The target was a bacterial zinc finger DksA/TraR C4-type domain-containing protein.

Target sequence: MPEALTEDEIGVLQRSLLALAEELRSLLSSSQEGARPVDLDEPIGRLSRMDAMQQQSMLRANRVSAQMRLRQAEAAMRRFELDEYGICVECGEDVGFARLEARPEAPFCLQCQSLRESRNT

Starting minibinder sequence: MSAKELVLLIRKILAEIDDKEIFFRNEERYFYAMEDFIDENNVSLEDQEEVYEIFREIKENAEERFAEMEQ

Backbone model:
């Protein structure tokens, strides 16, 4: 059962959250600069046009995911400012250190996240 | 209604909020509502990318507006 965060845990998570946000900003910047153009021309990796289109689709999906995660990270940083970090946005229960250690940007506890995923799947 | 039409409507609603804390709290809730819309309507990755870019602009413009109010 998730418990409230200690002062030490809050400090660790705040540093992790800031590092994540910076990483995501860098990823979005570098993905706009594009992949190296010669990767598709490797001697054994000359791919069909279909494989090239699949790679472009995967790069777009990665950018969309990073945009969503960065948005969540920025929202989580505002929850620190409001003294509300670690509280599930949906149900108001503690999210817990274990989940936030893996995903410091997470706005929902595992139960609410699971409910939202099952509703949309 | 398209995802772009919805996010532009959200932009109009949020533009009327002058309190910084109320603005960002509502903006976060609208963002989750947009995620639900995206999933329920199978919005394309291209349109998702556009929606997230518009949300980024909404946030940045609001941060500039609130910074000017605090001078």
């Amino acid at each position: 059962m998730p418990e409230a965060l200690t002062e030490d845990e809050i400090g660790v998570l705040q540093r992790s959250l800031l590092a994540l946000a910076e990483e995501l900003r860098s990823l979005l910047s570098s993905s706009q600069e594009g992949a190296r153009p010669v990767d598709l021309d490797e001697p054994i990796g000359r791919l069909s046009r279909m494989d090239a289109m699949q790679q472009q689709s995967m790069l777009r999906a990665n950018r969309v995911s990073a945009q969503m995660r960065l948005r969540q990270a920025e929202a989580a940083m505002r929850r620190f400012e409001l003294d509300e970090y670690g509280i599930c946005v949906e149900c108001g229960e503690d999210v817990g250190f274990a989940r936030l250690e893996a995903r410091p940007e997470a706005p929902f506890c595992l139960q609410c996240q699971s409910l939202r995923e099952s509703r949309n799947t | 209604m398209s995802a772009k039409e919805l996010v532009l409507l959200i932009r109009k609603i949020l533009a009327e909020i002058d309190d910084k804390e109320i603005f960002f709290r509502n903006e976060e809730r609208y963002f989750y509502a947009m995620e639900d819309f995206i999933d329920e309507n199978n919005v394309s990755l291209e349109d998702q990318e556009e929606v997230y870019e518009i949300f980024r602009e909404i946030k940045e413009n609001a941060e500039e507006r609130f910074a000017e109010m605090e001078q």

All structures and binding outcomes described here were computed rather than measured.

Following R25N, in the binder's second helix, the complex showed essentially unchanged predicted binding. R25 had formed a salt bridge with target E84, whereas the shorter, neutral asparagine found no lasting partner. That bridge appeared dispensable, although other contacts also shifted. The starting design remained the running best.

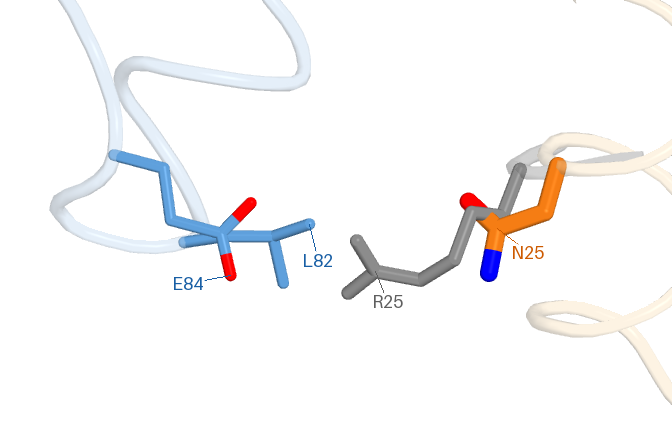
R25N near target L82 and E84, with the old side chain in gray, the new one in orange and target residues in blue. In every panel, a dashed line is a polar contact in that particular model; the text goes by what most predictions agree on, which may be fewer bonds.

D36F, in the same helix, weakened predicted affinity and was dropped. The aspartate had paired with target R116, and with phenylalanine there the binder could not be placed reliably. An aromatic ring was probably a poor substitute for a negative charge beside that arginine.

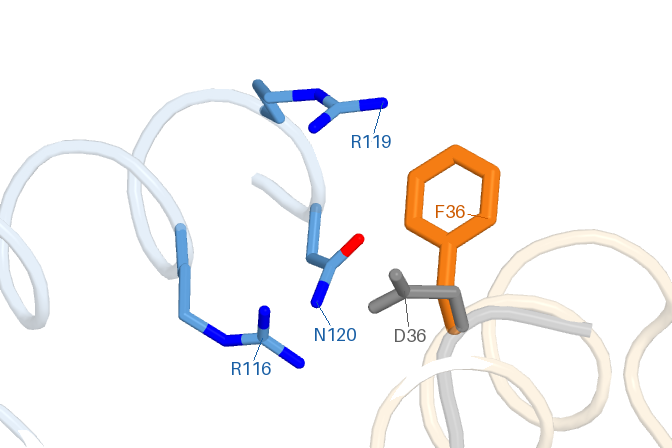
D36F with target R116, R119 and N120.

Grafting E49S onto the running best loosened its modelled grip on the target. From the third helix, E49 had formed salt bridges with target R60 and R63. Serine lacks both the charge and the reach for this, which may explain why no dependable bound structure emerged. E49 stayed.

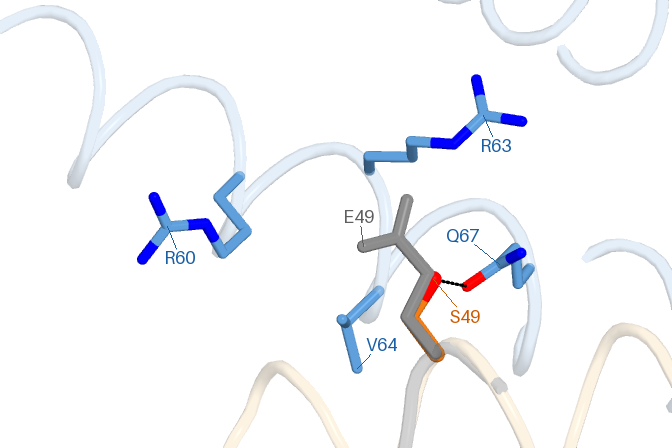
E49S with target R60, R63, V64 and Q67.

Following F31L+E35M, the complex showed improved predicted binding, and the pair entered the running best. In the second helix, F31 had rested against target M68 and R71, while E35 had only grazed target M68 and Q72. Afterwards L31 kept the R71 contact and M35 took over at M68, a plausible match between flexible, nonpolar side chains. Binder R56 also settled against target R71, as binder E27 lost its salt bridge to that residue. Neither mutation was tested alone, so the credit belonged to the pair.

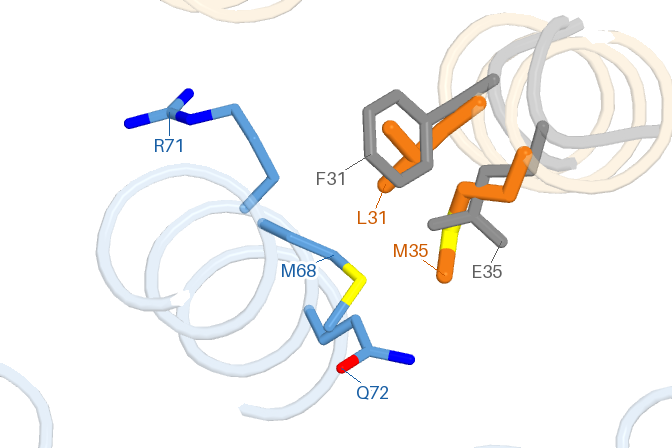
F31L+E35M with target M68, R71 and Q72.

E21I+E49D sharply weakened predicted affinity and was discarded. Binder E21, in the second helix, had lain against target L82. Binder E49 had bridged to target R60 and R63, touched V64 and made a backbone hydrogen bond with Q67. The variant had no trustworthy placement. Aspartate keeps the charge but is one carbon shorter, so lost reach was a possible cause, though E21I could also have been responsible.

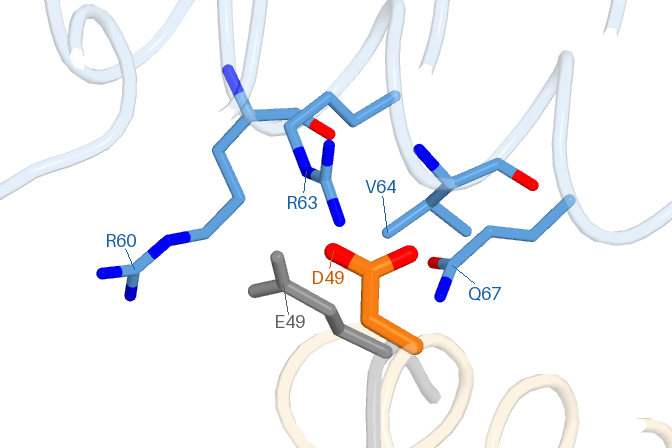
E49D, laid onto the earlier design's pose, with target R60, R63, V64 and Q67.

Grafting E16Q onto the running best left its computed grip about the same. Neither glutamate nor glutamine at this first-helix position made a persistent contact with the target, so removing the charge presumably had little to disturb. The mutation was not kept.

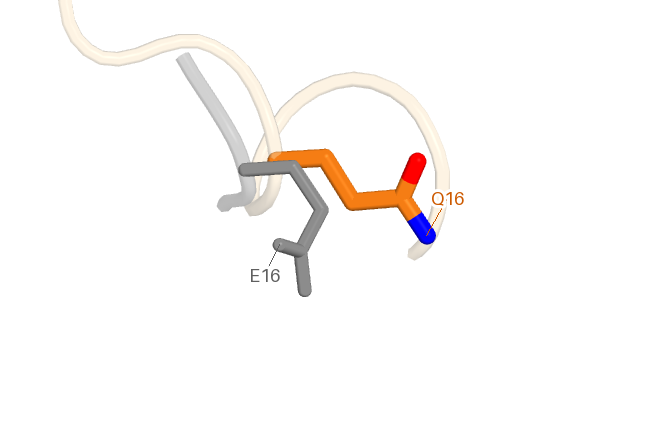
E16Q, with no target residue close enough to be drawn.

Following Y32L, the complex showed severely impaired predicted binding. From the second helix, Y32 had nestled against a nonpolar patch formed by target loop residues V89, P107 and F108. Leucine is nonpolar too, yet it left the binding arrangement uncertain, suggesting that hydrophobicity alone was not enough here. The tyrosine was retained.

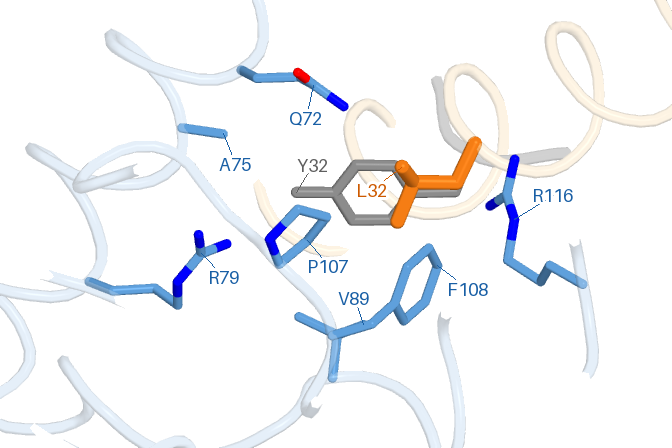
Y32L with target Q72, A75, R79, V89, P107, F108 and R116.

R25K+D36F greatly weakened predicted affinity and was rejected. Binder R25 had paired with target E84, and binder D36 with target R116 and R119; the variant's contacts could not be read with confidence. Lysine preserves the positive charge, and D36F had already hurt on its own, so suspicion fell mainly on the lost aspartate, without clearing R25K.

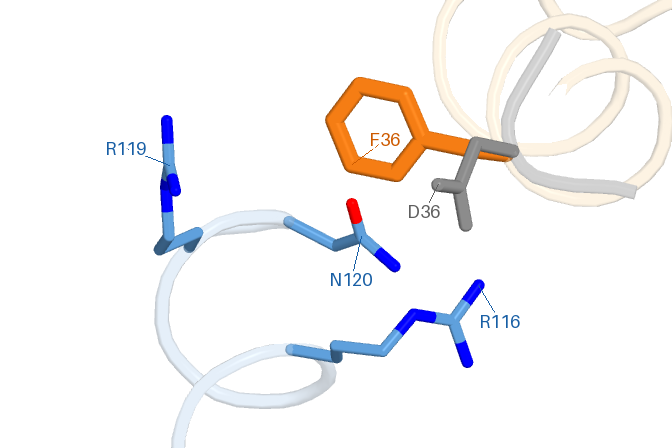
D36F with target R116, R119 and N120.

Grafting Y32V onto the running best loosened its modelled grip drastically, and Y32 again stayed. The tyrosine's fit against target V89, P107 and F108 gave way to a poorly defined complex. Valine may have been too small for the patch, but the result with the larger leucine suggested that shape also mattered in this design.

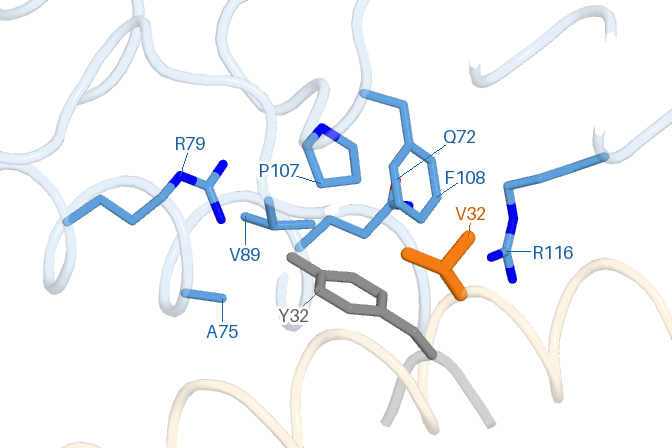
Y32V with target Q72, A75, R79, V89, P107, F108 and R116.

Following E46D, in the third helix, the complex showed impaired predicted binding. E46 had only brushed target R60, and D46 formed a salt bridge with it. Elsewhere, binder E27 regained its bridge to target R71, but binder E49 lost its bridge to target R63, binder R56 left target R71, and binder E21 approached the like charge of target E84. These costs seemed to outweigh the gains, a reminder to judge a new salt bridge together with what shifts around it. The mutation was dropped.

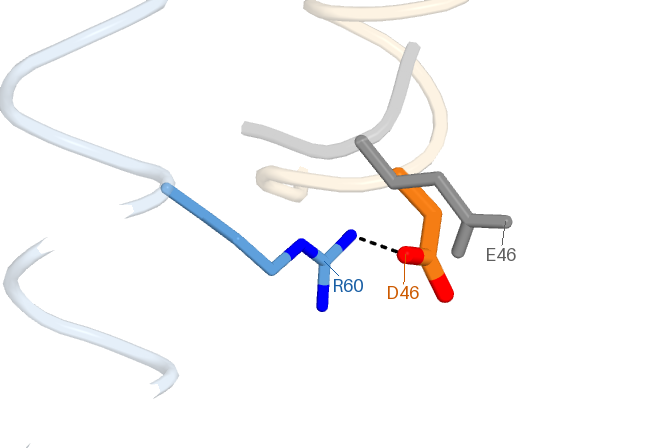
E46D with target R60.

M35H left predicted affinity about where it was. Histidine leaned on target M68 as methionine had. Binder L31 and Y32 also reached M68, and Y32 gained a backbone hydrogen bond with target R116, but these additions brought no clear benefit. Either side chain appeared able to cover this spot, and the running best kept M35.

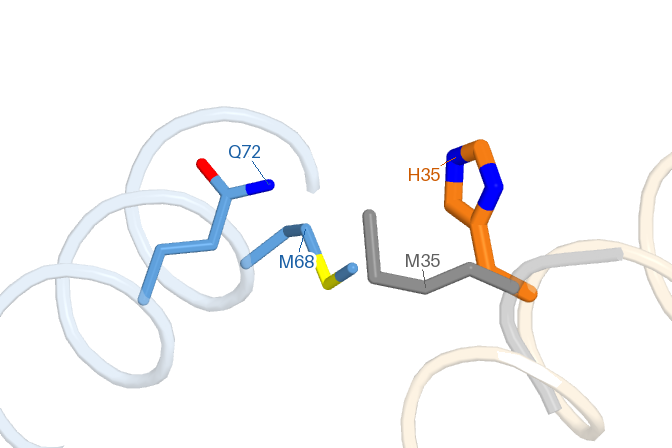
M35H with target M68 and Q72.

Grafting F24I onto the running best improved its computed grip, and the mutation was carried forward. In the second helix, F24 had lain against target R78, while I24 touched both R78 and L82. Nearby, salt bridges formed from binder K20 to target E81 and from binder E27 to target R78, and binder E28 pressed against target R79. The compact, branched side chain may have let this stretch of helix seat more snugly.

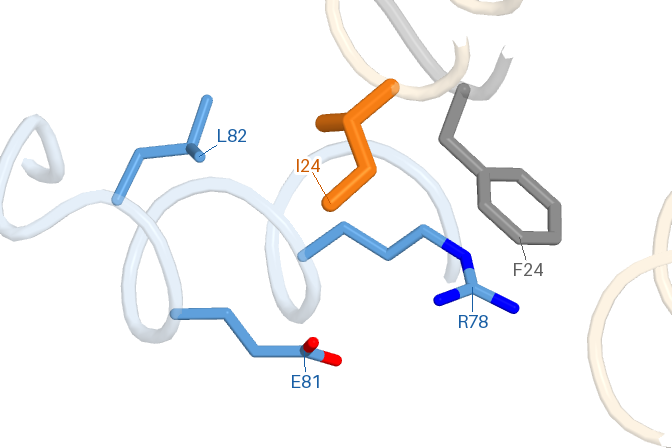
F24I with target R78, E81 and L82.

E49Y weakened predicted affinity by a wide margin and was set aside. The glutamate had lain along target R60 and V64 while pairing with R60 and R63, and the tyrosine variant found no convincing position on the target. Together with the serine and aspartate trials, this suggested a need for both negative charge and sufficient length.

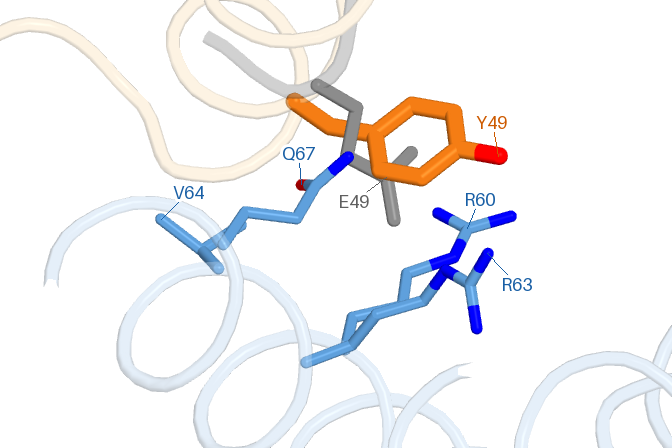
E49Y with target R60, R63, V64 and Q67.

Following Q48I, in the third helix, the complex showed impaired predicted binding, so Q48 was retained. Both side chains contacted target V64, but with isoleucine present, binder Y52 lost its own contact with that valine. Although isoleucine suits a nonpolar partner, its branching close to the backbone may have crowded the tyrosine one helical turn away.

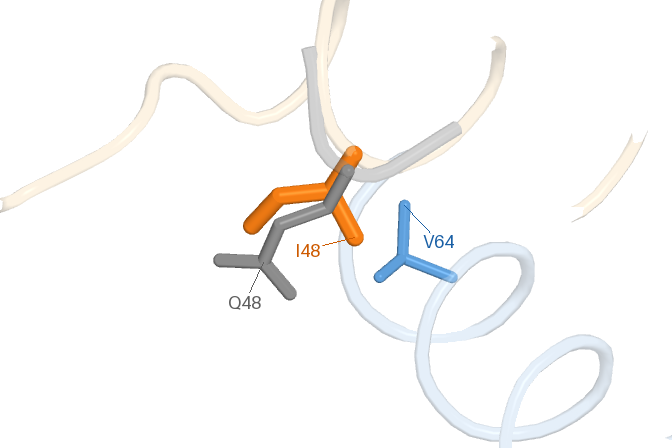
Q48I with target V64.

Grafting L31E onto the running best greatly loosened its modelled grip. L31 had rested along target R71, and although glutamate could in principle pair with arginine, no reliable complex was obtained. Since phenylalanine and leucine had both been accommodated, the position probably needed nonpolar contact with the arginine's side chain, in a spot where burying a charge would be costly. L31 stayed.

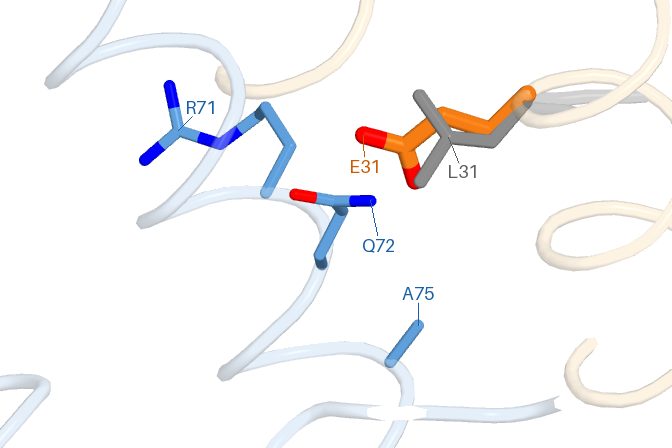
L31E, laid onto the earlier design's pose, with target R71, Q72 and A75.

K59V, in the third helix, improved predicted affinity and joined the running best. K59 had lain against target E74 and formed a salt bridge with it, whereas V59 sat against target R78. The gain came despite binder F55 parting from target R71 and binder E63 losing its bridge to R78. In the starting design K59 had been close to the positive charge of R78, so valine may have replaced a repulsion with nonpolar contact.

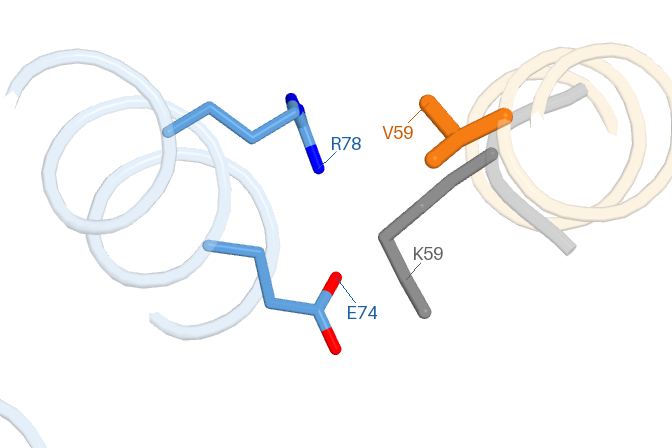
K59V with target E74 and R78.

Following A15G+Y32I, the complex showed roughly unchanged predicted binding, and the pair was not adopted. Position 15, in the first helix, had no stable target contact before or after. Y32 had hydrogen-bonded to target Q72 and touched Q72, P107 and F108, while I32 lay against target V89, P107 and F108. Among the surrounding shifts, binder I24 reached target R79, binder E27 reached target A75, and binder Y52 let go of target R71. Isoleucine's shape may have suited the patch better than leucine's or valine's, but A15G, F24I and K59V were now present too, which clouded the comparison.

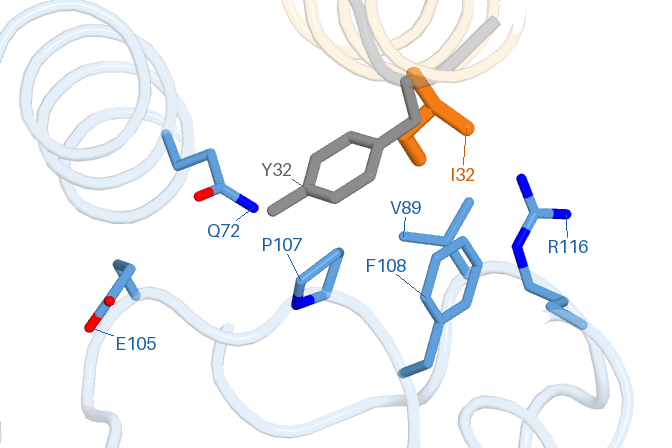
Y32I with target Q72, V89, E105, P107, F108 and R116.

The best design overall carried F24I+F31L+E35M+K59V. It had a confidently modelled interface and was predicted to bind far better than the starting design.

Final sequence: MSAKELVLLIRKILAEIDDKEIFIRNEERYLYAMMDFIDENNVSLEDQEEVYEIFREIVENAEERFAEMEQ

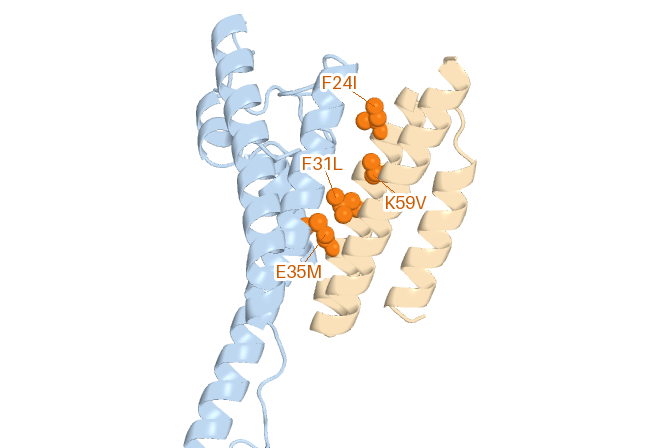
The whole final complex, with the target in pale blue, the binder in pale orange and the side chains that differ from the start as orange spheres.

Against this arginine-rich target, the predictions favored a binder whose second and third helices combined acidic side chains with modestly sized nonpolar ones. They favored glutamate at binder position 49, facing target R60 and R63, and aspartate at 36, facing target R116. Around target R78 and L82 they preferred isoleucine at 24 and valine at 59, and across target M68, R71 and Q72 they preferred leucine at 31 together with methionine at 35, where histidine did about as well. Position 32 was best left as tyrosine against target P107 and F108, with isoleucine tolerated in the one setting tried. Binder L45, Q48 and Y52 covered target V64, and binder E28 paired with target R79, though of these only Q48 was tested.

The predictions disfavored removing the acids at 36 or 49, placing glutamate at 31, using leucine or valine at 32, putting isoleucine at 48 and shortening E46. They were largely indifferent to neutral amides at 16 and 25. A salt bridge was not valuable in every setting: the modelled binder improved when it gave one up at 59 and worsened when it gained one at 46.